The starting design was a 123-residue nanobody modelled against an antibiotic biosynthesis monooxygenase from Alphaproteobacteria, or possibly one domain of it. All structures and binding effects described here were computed, not measured.

Target sequence: MSKHALFLHHRTKPGARDAVQQVWQKHMQPAIEANEGHEVYVYSFGIGPDTICAFQVYGSAEDANAFLKIPAYLAYELEVAPLLDGPPHVEVLRPQWIKGKSFAQPGPVKL

Starting nanobody sequence: QVQLQESGGGLVQAGSSLRLACAATGSVSSVLLSGWYRQAPGKQRGMVAIITSSGNTRYADSVKGRFTISRDNAKNTVYLQMNSLKPEDTATYYCHALLDVDDEDDDIAGHYWGQGTQVTVSS

A model of the two together, with the target as the first chain:
Amino acid sequence: MSKHALFLHHRTKPGARDAVQQVWQKHMQPAIEANEGHEVYVYSFGIGPDTICAFQVYGSAEDANAFLKIPAYLAYELEVAPLLDGPPHVEVLRPQWIKGKSFAQPGPVKL
Amino acid sequence: QVQLQESGGGLVQAGSSLRLACAATGSVSSVLLSGWYRQAPGKQRGMVAIITSSGNTRYADSVKGRFTISRDNAKNTVYLQMNSLKPEDTATYYCHALLDVDDEDDDIAGHYWGQGTQVTVSS
Repeated sequence: MSKHALFLHHRTKPGARDAVQQVWQKHMQPAIEANEGHEVYVYSFGIGPDTICAFQVYGSAEDANAFLKIPAYLAYELEVAPLLDGPPHVEVLRPQWIKGKSFAQPGPVKL
Repeated sequence: QVQLQESGGGLVQAGSSLRLACAATGSVSSVLLSGWYRQAPGKQRGMVAIITSSGNTRYADSVKGRFTISRDNAKNTVYLQMNSLKPEDTATYYCHALLDVDDEDDDIAGHYWGQGTQVTVSS
């Protein structure tokens, strides 16, 4: 019955946030796009220069567990770890209400 | 309950070796990824070495060639062999693991941390 959500907060090493995003774009973005178990994924920069947050909603805890096992997730974790300033904060959440609409991706990607 | 148990820390002289071990105990189905982080006083906790279930590894530049991470899948244990220790290696070393767990115990798959073990390298 309950959907399974995660809030992740990362600190990157100073100046490494764009590099962390590039590793995420390489491994995580395609895997998330293909993953039927992800119902929501929001990848955000914090207003400060060295923080990244990710909010995710899965259809179930089993869907969340299955994603941990995919090669792309493990490759991401391996490649990103030296760019981070310590481990992420992870909070497991049980959504009580959700509103969503179709939406475009946020503003243009800088080259 | 699923826990990570660390062992092998201590006080040694520069140039010595230590071997850290971290065992995942409880209803663990598999260890997907594991590794070691360290934190010296006044510093952030930083990656030392990580290893995936397929055997792929990464090391911090400061430890390459001196430290070796390895795993024993049968024992759900990760090891850090630390050779040619320097005073700069002095820190609390934390085990990290990404665990898949048995559903029967209501444990949650995900990221787990040990309580830390002290390594002190004297000159």

Residues are numbered sequentially along each chain, not by an antibody scheme. The nanobody lay across a largely helical surface and an adjoining loop. In CDR1, L32 touched the target's L68 and K69, and L33 touched its E77. In CDR2, I50, T52 and R58 surrounded the target's L78, with R58 also reaching E79.

In CDR3, L98 rested against the target's L68 and Y73, D100 formed a salt bridge with K69, A109 met N65, and H111 hydrogen-bonded to Y73. Framework residues Q44, R45, M47 and W113 lay along the target's A81, P82 and D85–P87 loop.

## Design 1: I50W

I50 in CDR2 sat against the target's L78. In silico, I50W should sharply lower affinity relative to the start. The tryptophan met the target's A81 instead of L78. Binder Y37 and H111 gained contacts with G86 and E77, but L32 lost K69. The large indole probably did not fit beside L78 and displaced the interface.

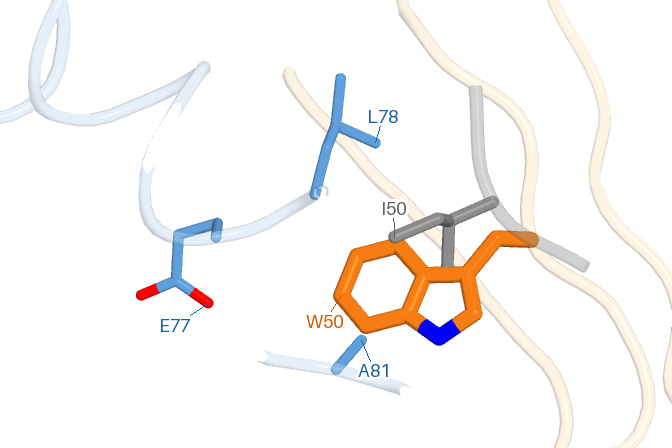
I50W near the target's E77, L78 and A81, with the old side chain in gray, the new one in orange and target residues in blue. These views use one predicted model apiece and draw its polar contacts as dashes; the text counts only contacts that most of the models share.

## Design 2: N56E

N56 in CDR2 only grazed the target's L78. One would expect the N56E variant to bind about as tightly as the start, which remained the best design so far. Glutamate made fuller contact with L78, but a leucine offers its charge no partner, which may explain the lack of benefit.

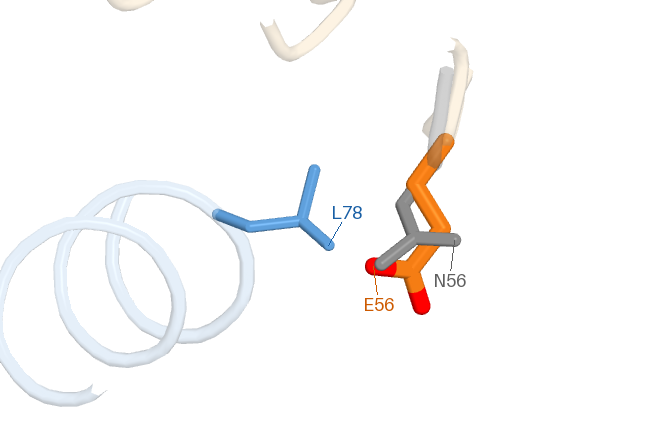
N56E beside the target's L78.

## Design 3: S34A+S53N

S34 in CDR1 had no steady target contact, and S53 in CDR2 brushed the target's L74. S34A+S53N was predicted to be beneficial for binding, and both swaps were carried forward. Neither position gained a contact, and binder Q44 lost its contact with D85. The contacts therefore did not explain the gain, and neither swap could be credited alone.

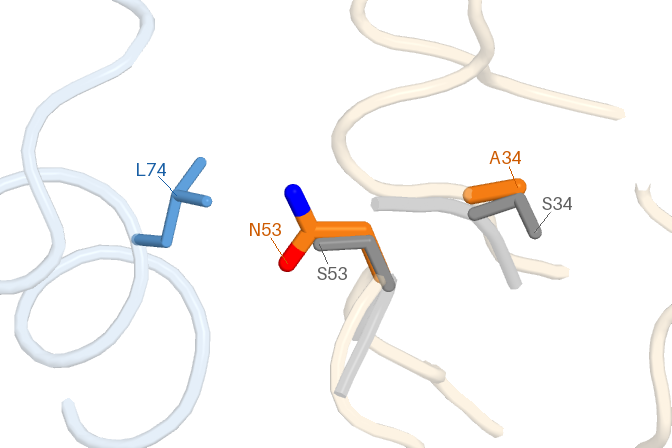
S34A+S53N, shown with the target's L74.

## Design 4: R58L

R58 in CDR2 lay against the target's L78. In the R58L mutant, predicted binding was diminished compared with the best design so far. Leucine kept L78 and added P82, so a broader nonpolar contact was not enough. The position may prefer a side chain with a polar end.

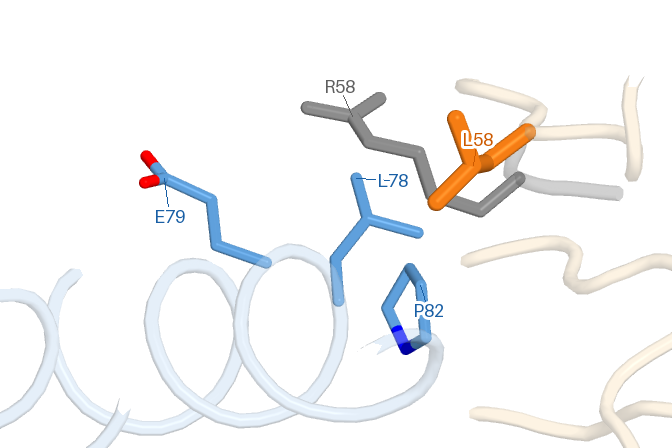
R58L with the target's L78, E79 and P82.

## Design 5: D100Y

D100 in CDR3 touched the target's K69 and formed a salt bridge with it. Computed affinity was compromised by D100Y. Tyrosine still contacted K69 and hydrogen-bonded to it, and the backbone of binder A109 gained a hydrogen bond to N65. These neutral interactions apparently could not replace the pairing of opposite charges.

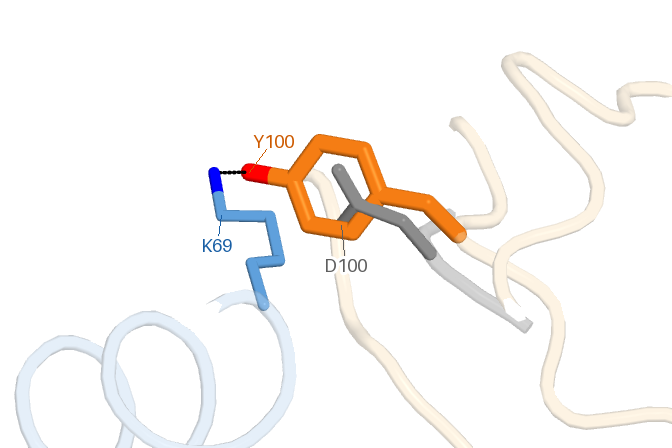
D100Y beside the target's K69.

## Design 6: T57I

T57 in CDR2 made only marginal contact with the target's L78. T57I left modelled binding essentially unchanged and was not kept. Isoleucine was equally marginal, although binder Q44 regained D85. The added hydrophobic surface probably lay too far from the target to be buried.

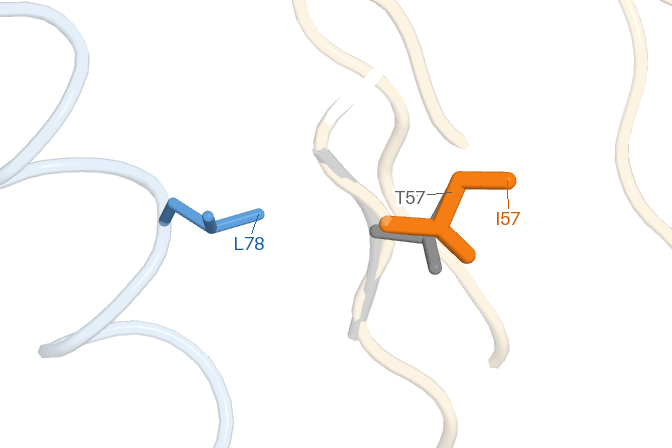
T57I near the target's L78.

## Design 7: A109V

A109 in CDR3 lightly touched the target's N65 and L68. In silico, A109V should raise affinity, and this became the best design so far. Valine nestled against the target's N65, L68 and K69, and its backbone hydrogen-bonded to N65. Binder D107 also gained a backbone hydrogen bond to N65, and L32 reached L74. The two extra methyl groups likely filled space left by alanine and seated the loop against the helix.

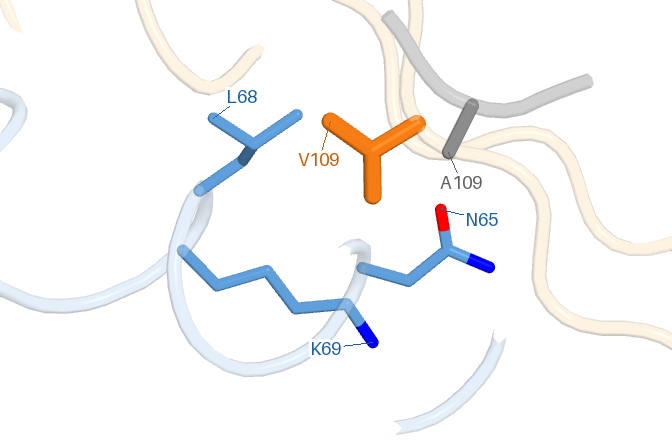
A109V with the target's N65, L68 and K69.

## Design 8: I108M

I108 in CDR3 skimmed the target's N65. One would expect the I108M variant to bind about as tightly as design 7, which remained the best design so far. Methionine came no closer to engaging N65, suggesting that this side chain, unlike its neighbor V109, lay largely outside the interface.

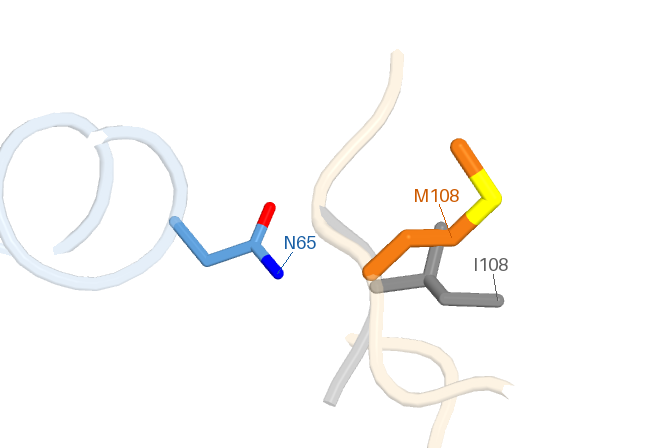
I108M near the target's N65.

## Design 9: L32F+R58Y

L32 in CDR1 contacted the target's K69 and L74, while R58 contacted its L78. L32F+R58Y was predicted to be strongly detrimental to binding. F32 kept K69 but lost L74, Y58 stayed against L78, and binder Q44 gained a hydrogen bond to D85. Either rigid ring might have fitted poorly, but this design could not separate their effects.

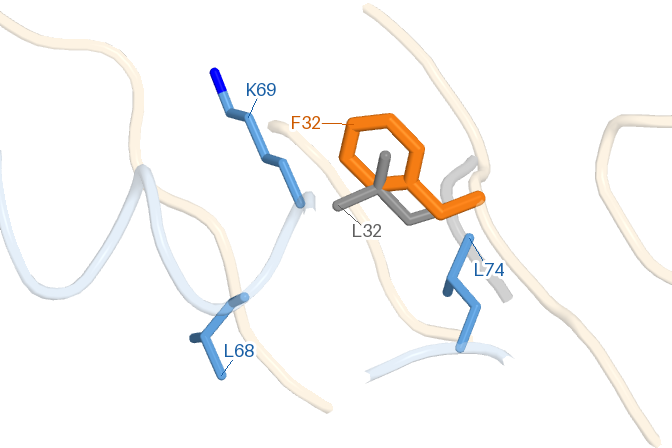
L32F with the target's L68, K69 and L74.

## Design 10: L32S+D100S

L32 spanned the target's K69 and L74, and D100 supplied the salt bridge to K69. In the L32S+D100S mutant, predicted binding was diminished. S32 retained only L74, and S100 scarcely reached K69. The lysine thus lost both a nonpolar neighbor and a countercharge. This agreed with D100Y in suggesting that the salt bridge mattered, although either swap could have contributed.

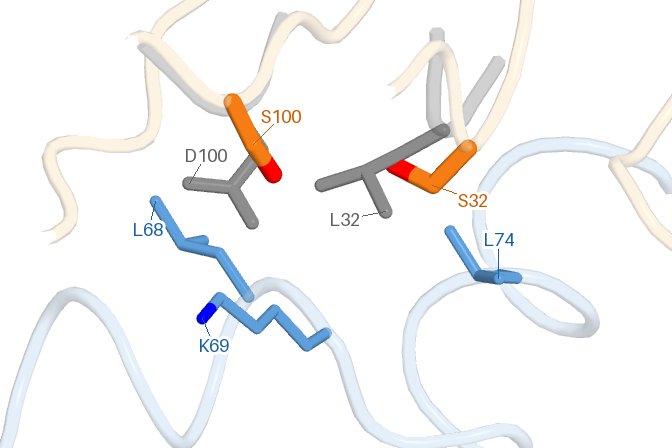
L32S+D100S with the target's L68, K69 and L74.

## Design 11: T57R

T57 sat at the fringe of the target's L78. Computed affinity was essentially unaltered by T57R, and threonine was retained. Despite its length and charge, arginine also just grazed L78. Together with T57I, this suggested a peripheral position that tolerated very different chemistries.

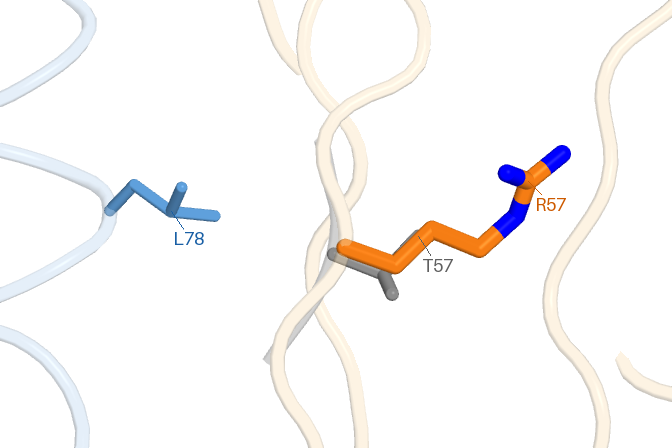
T57R near the target's L78.

## Design 12: I108A

I108 had only a faint contact with the target's N65. I108A left modelled binding about where it was and was not adopted. Alanine kept the same faint contact. Removing most of the side chain had no clear cost, so its bulk probably contributed little.

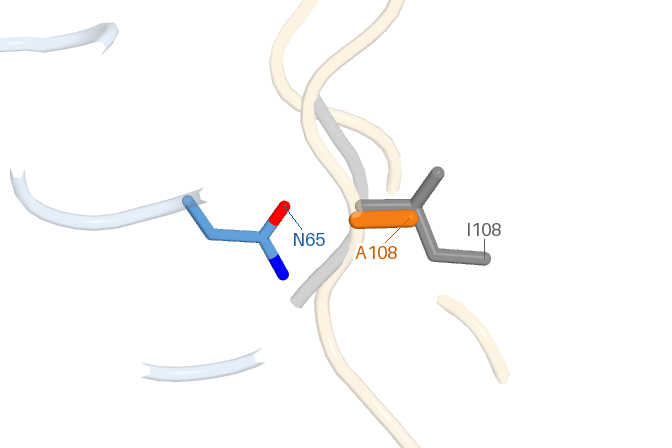
I108A near the target's N65.

## Design 13: L98F+I108F

In CDR3, L98 rested against the target's Y73, and I108 brushed its N65. In silico, L98F+I108F should lower affinity. F98 reached the target's L68, Y73 and L74, but binder L32 lost K69, and F108 remained peripheral. Since position 108 had tolerated other swaps, crowding by F98 was the likelier cause, though it was not tested alone.

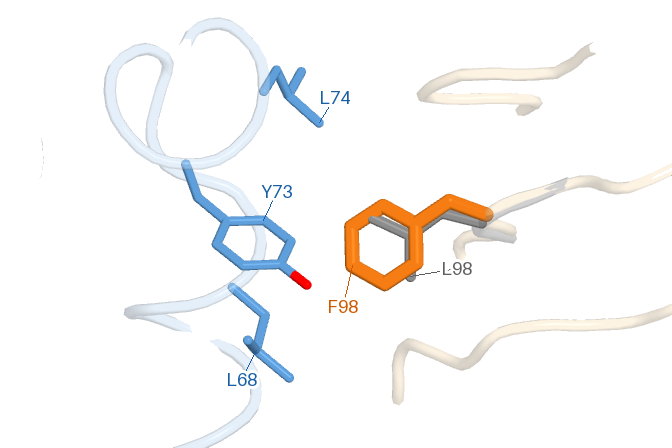
L98F with the target's L68, Y73 and L74.

## Design 14: R58Y

R58, which lay against the target's L78, was here changed to tyrosine by itself. One would expect the R58Y variant to bind far more weakly than the best design so far. Tyrosine contacted both L78 and P82, as leucine had, so the contacts did not explain the loss. A bulky, largely nonpolar group may be poorly accommodated here. This swap was enough to account for design 9, leaving the effect of L32F uncertain.

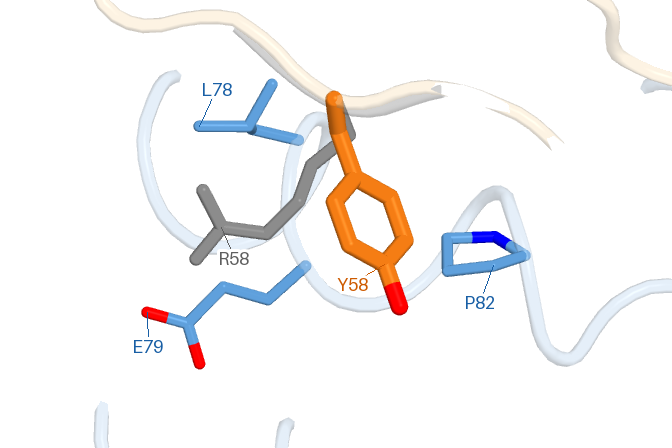
R58Y with the target's L78, E79 and P82.

## Design 15: R58N+H111Y

R58 contacted the target's L78, while H111 in CDR3 hydrogen-bonded to its Y73 and touched its V90. R58N+H111Y was predicted to be beneficial for binding, and both swaps entered the best design so far. N58 touched L78 and P82 and added a hydrogen bond to the L78 backbone. Y111 preserved both of histidine's interactions.

A short amide can satisfy an exposed backbone group near a helix end, which plausibly set asparagine apart from leucine and tyrosine. The larger ring at 111 might also have helped, and neither swap was isolated.

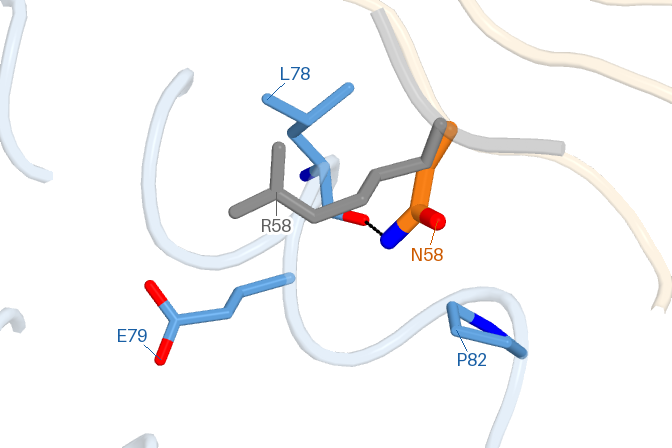
R58N with the target's L78, E79 and P82.

## Design 16: N58K+V109A

N58 hydrogen-bonded to the target's L78 backbone and touched L78 and P82, while V109 engaged its N65, L68 and K69. In the N58K+V109A mutant, predicted binding was diminished. K58 kept only the nonpolar contact with L78, and A109 only its backbone hydrogen bond to N65. New contacts from binder H96, D100 and I108, to P88, K69 and N65 respectively, did not compensate. Undoing A109V probably contributed, while lysine's share was unresolved.

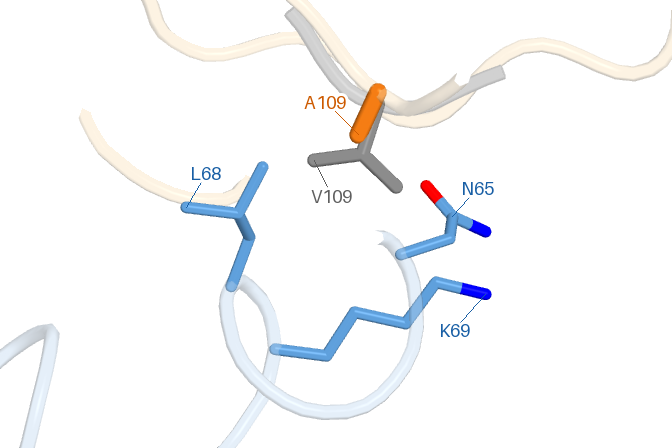
V109A with the target's N65, L68 and K69.

## Design 17: N53V

N53, introduced in design 3, just reached the target's L74. Computed affinity was essentially unaltered by N53V, and asparagine stayed. Valine made similarly slight contact, suggesting that the position was too distant from L74 to exploit a hydrophobic side chain and did not depend on the amide.

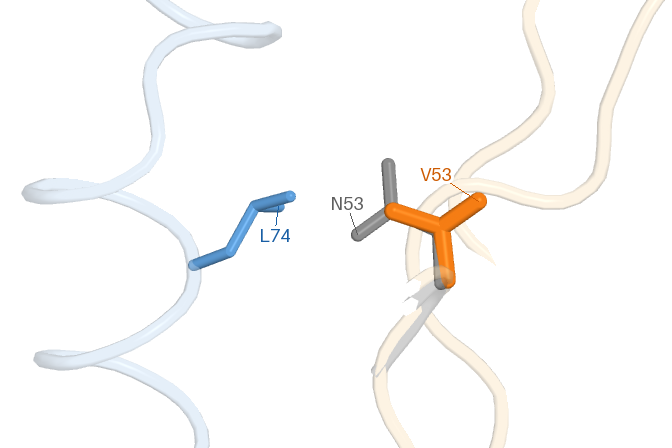
N53V near the target's L74.

## Design 18: N56D+D107E

N56 grazed the target's L78, and the backbone of D107 in CDR3 hydrogen-bonded to its N65. N56D+D107E left modelled binding about the same, and neither swap was kept. D56 remained marginal, while E107 retained the backbone bond and added a salt bridge to K69. Because D100 already paired with that lysine, a second acid may have had little to add.

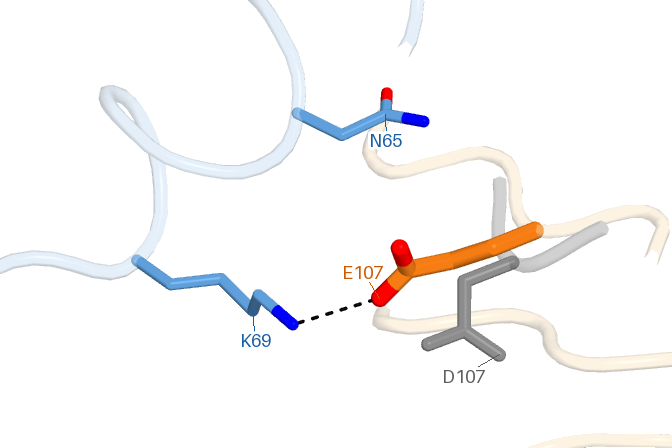
D107E with the target's N65 and K69.

## Final design and target preferences

The best design overall was design 15, carrying S34A+S53N+R58N+A109V+H111Y. It was predicted to bind far better than the start, and its interface was modelled with confidence.

Final nanobody sequence: QVQLQESGGGLVQAGSSLRLACAATGSVSSVLLAGWYRQAPGKQRGMVAIITNSGNTNYADSVKGRFTISRDNAKNTVYLQMNSLKPEDTATYYCHALLDVDDEDDDIVGYYWGQGTQVTVSS

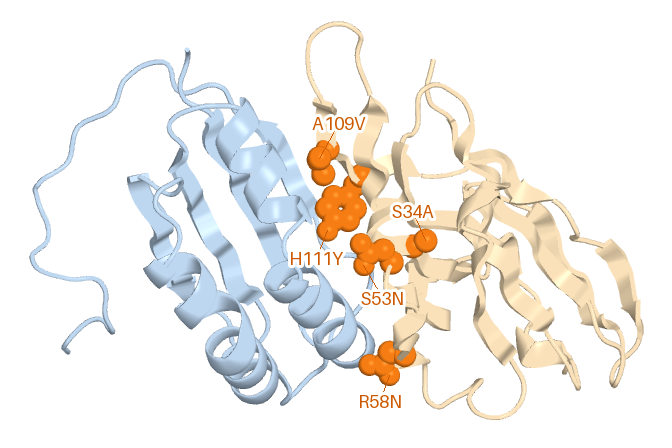
The final complex, with the target in pale blue, the binder in pale orange and side chains that differ from the start as orange spheres.

Around the target's N65, L68 and K69, the predictions favored a small branched hydrophobe at binder position 109 and an acid at 100, accompanied by backbone hydrogen bonds from 107 and 109 to N65. L32 spanned the target's K69 and L74, and L98 met its Y73. The best design had tyrosine at 111, hydrogen-bonding to Y73 and touching V90, although its advantage over histidine was not established.

Around the target's L78, the predictions favored isoleucine over tryptophan at binder position 50 and, in combination with Y111, a short hydrogen-bonding asparagine at 58. Binder L33, Y37, M47, T52 and W113 completed the interface but were never varied. Positions 53, 56, 57 and 108 appeared tolerant and offered little on their own.

The predictions argued against aromatic bulk at 50, 58 and probably 98, against leucine at 58, and against removing the charge at 100. Additional contacts often failed to help. This target appeared to favor modestly sized side chains that fitted its helical surface while preserving the salt bridge to K69.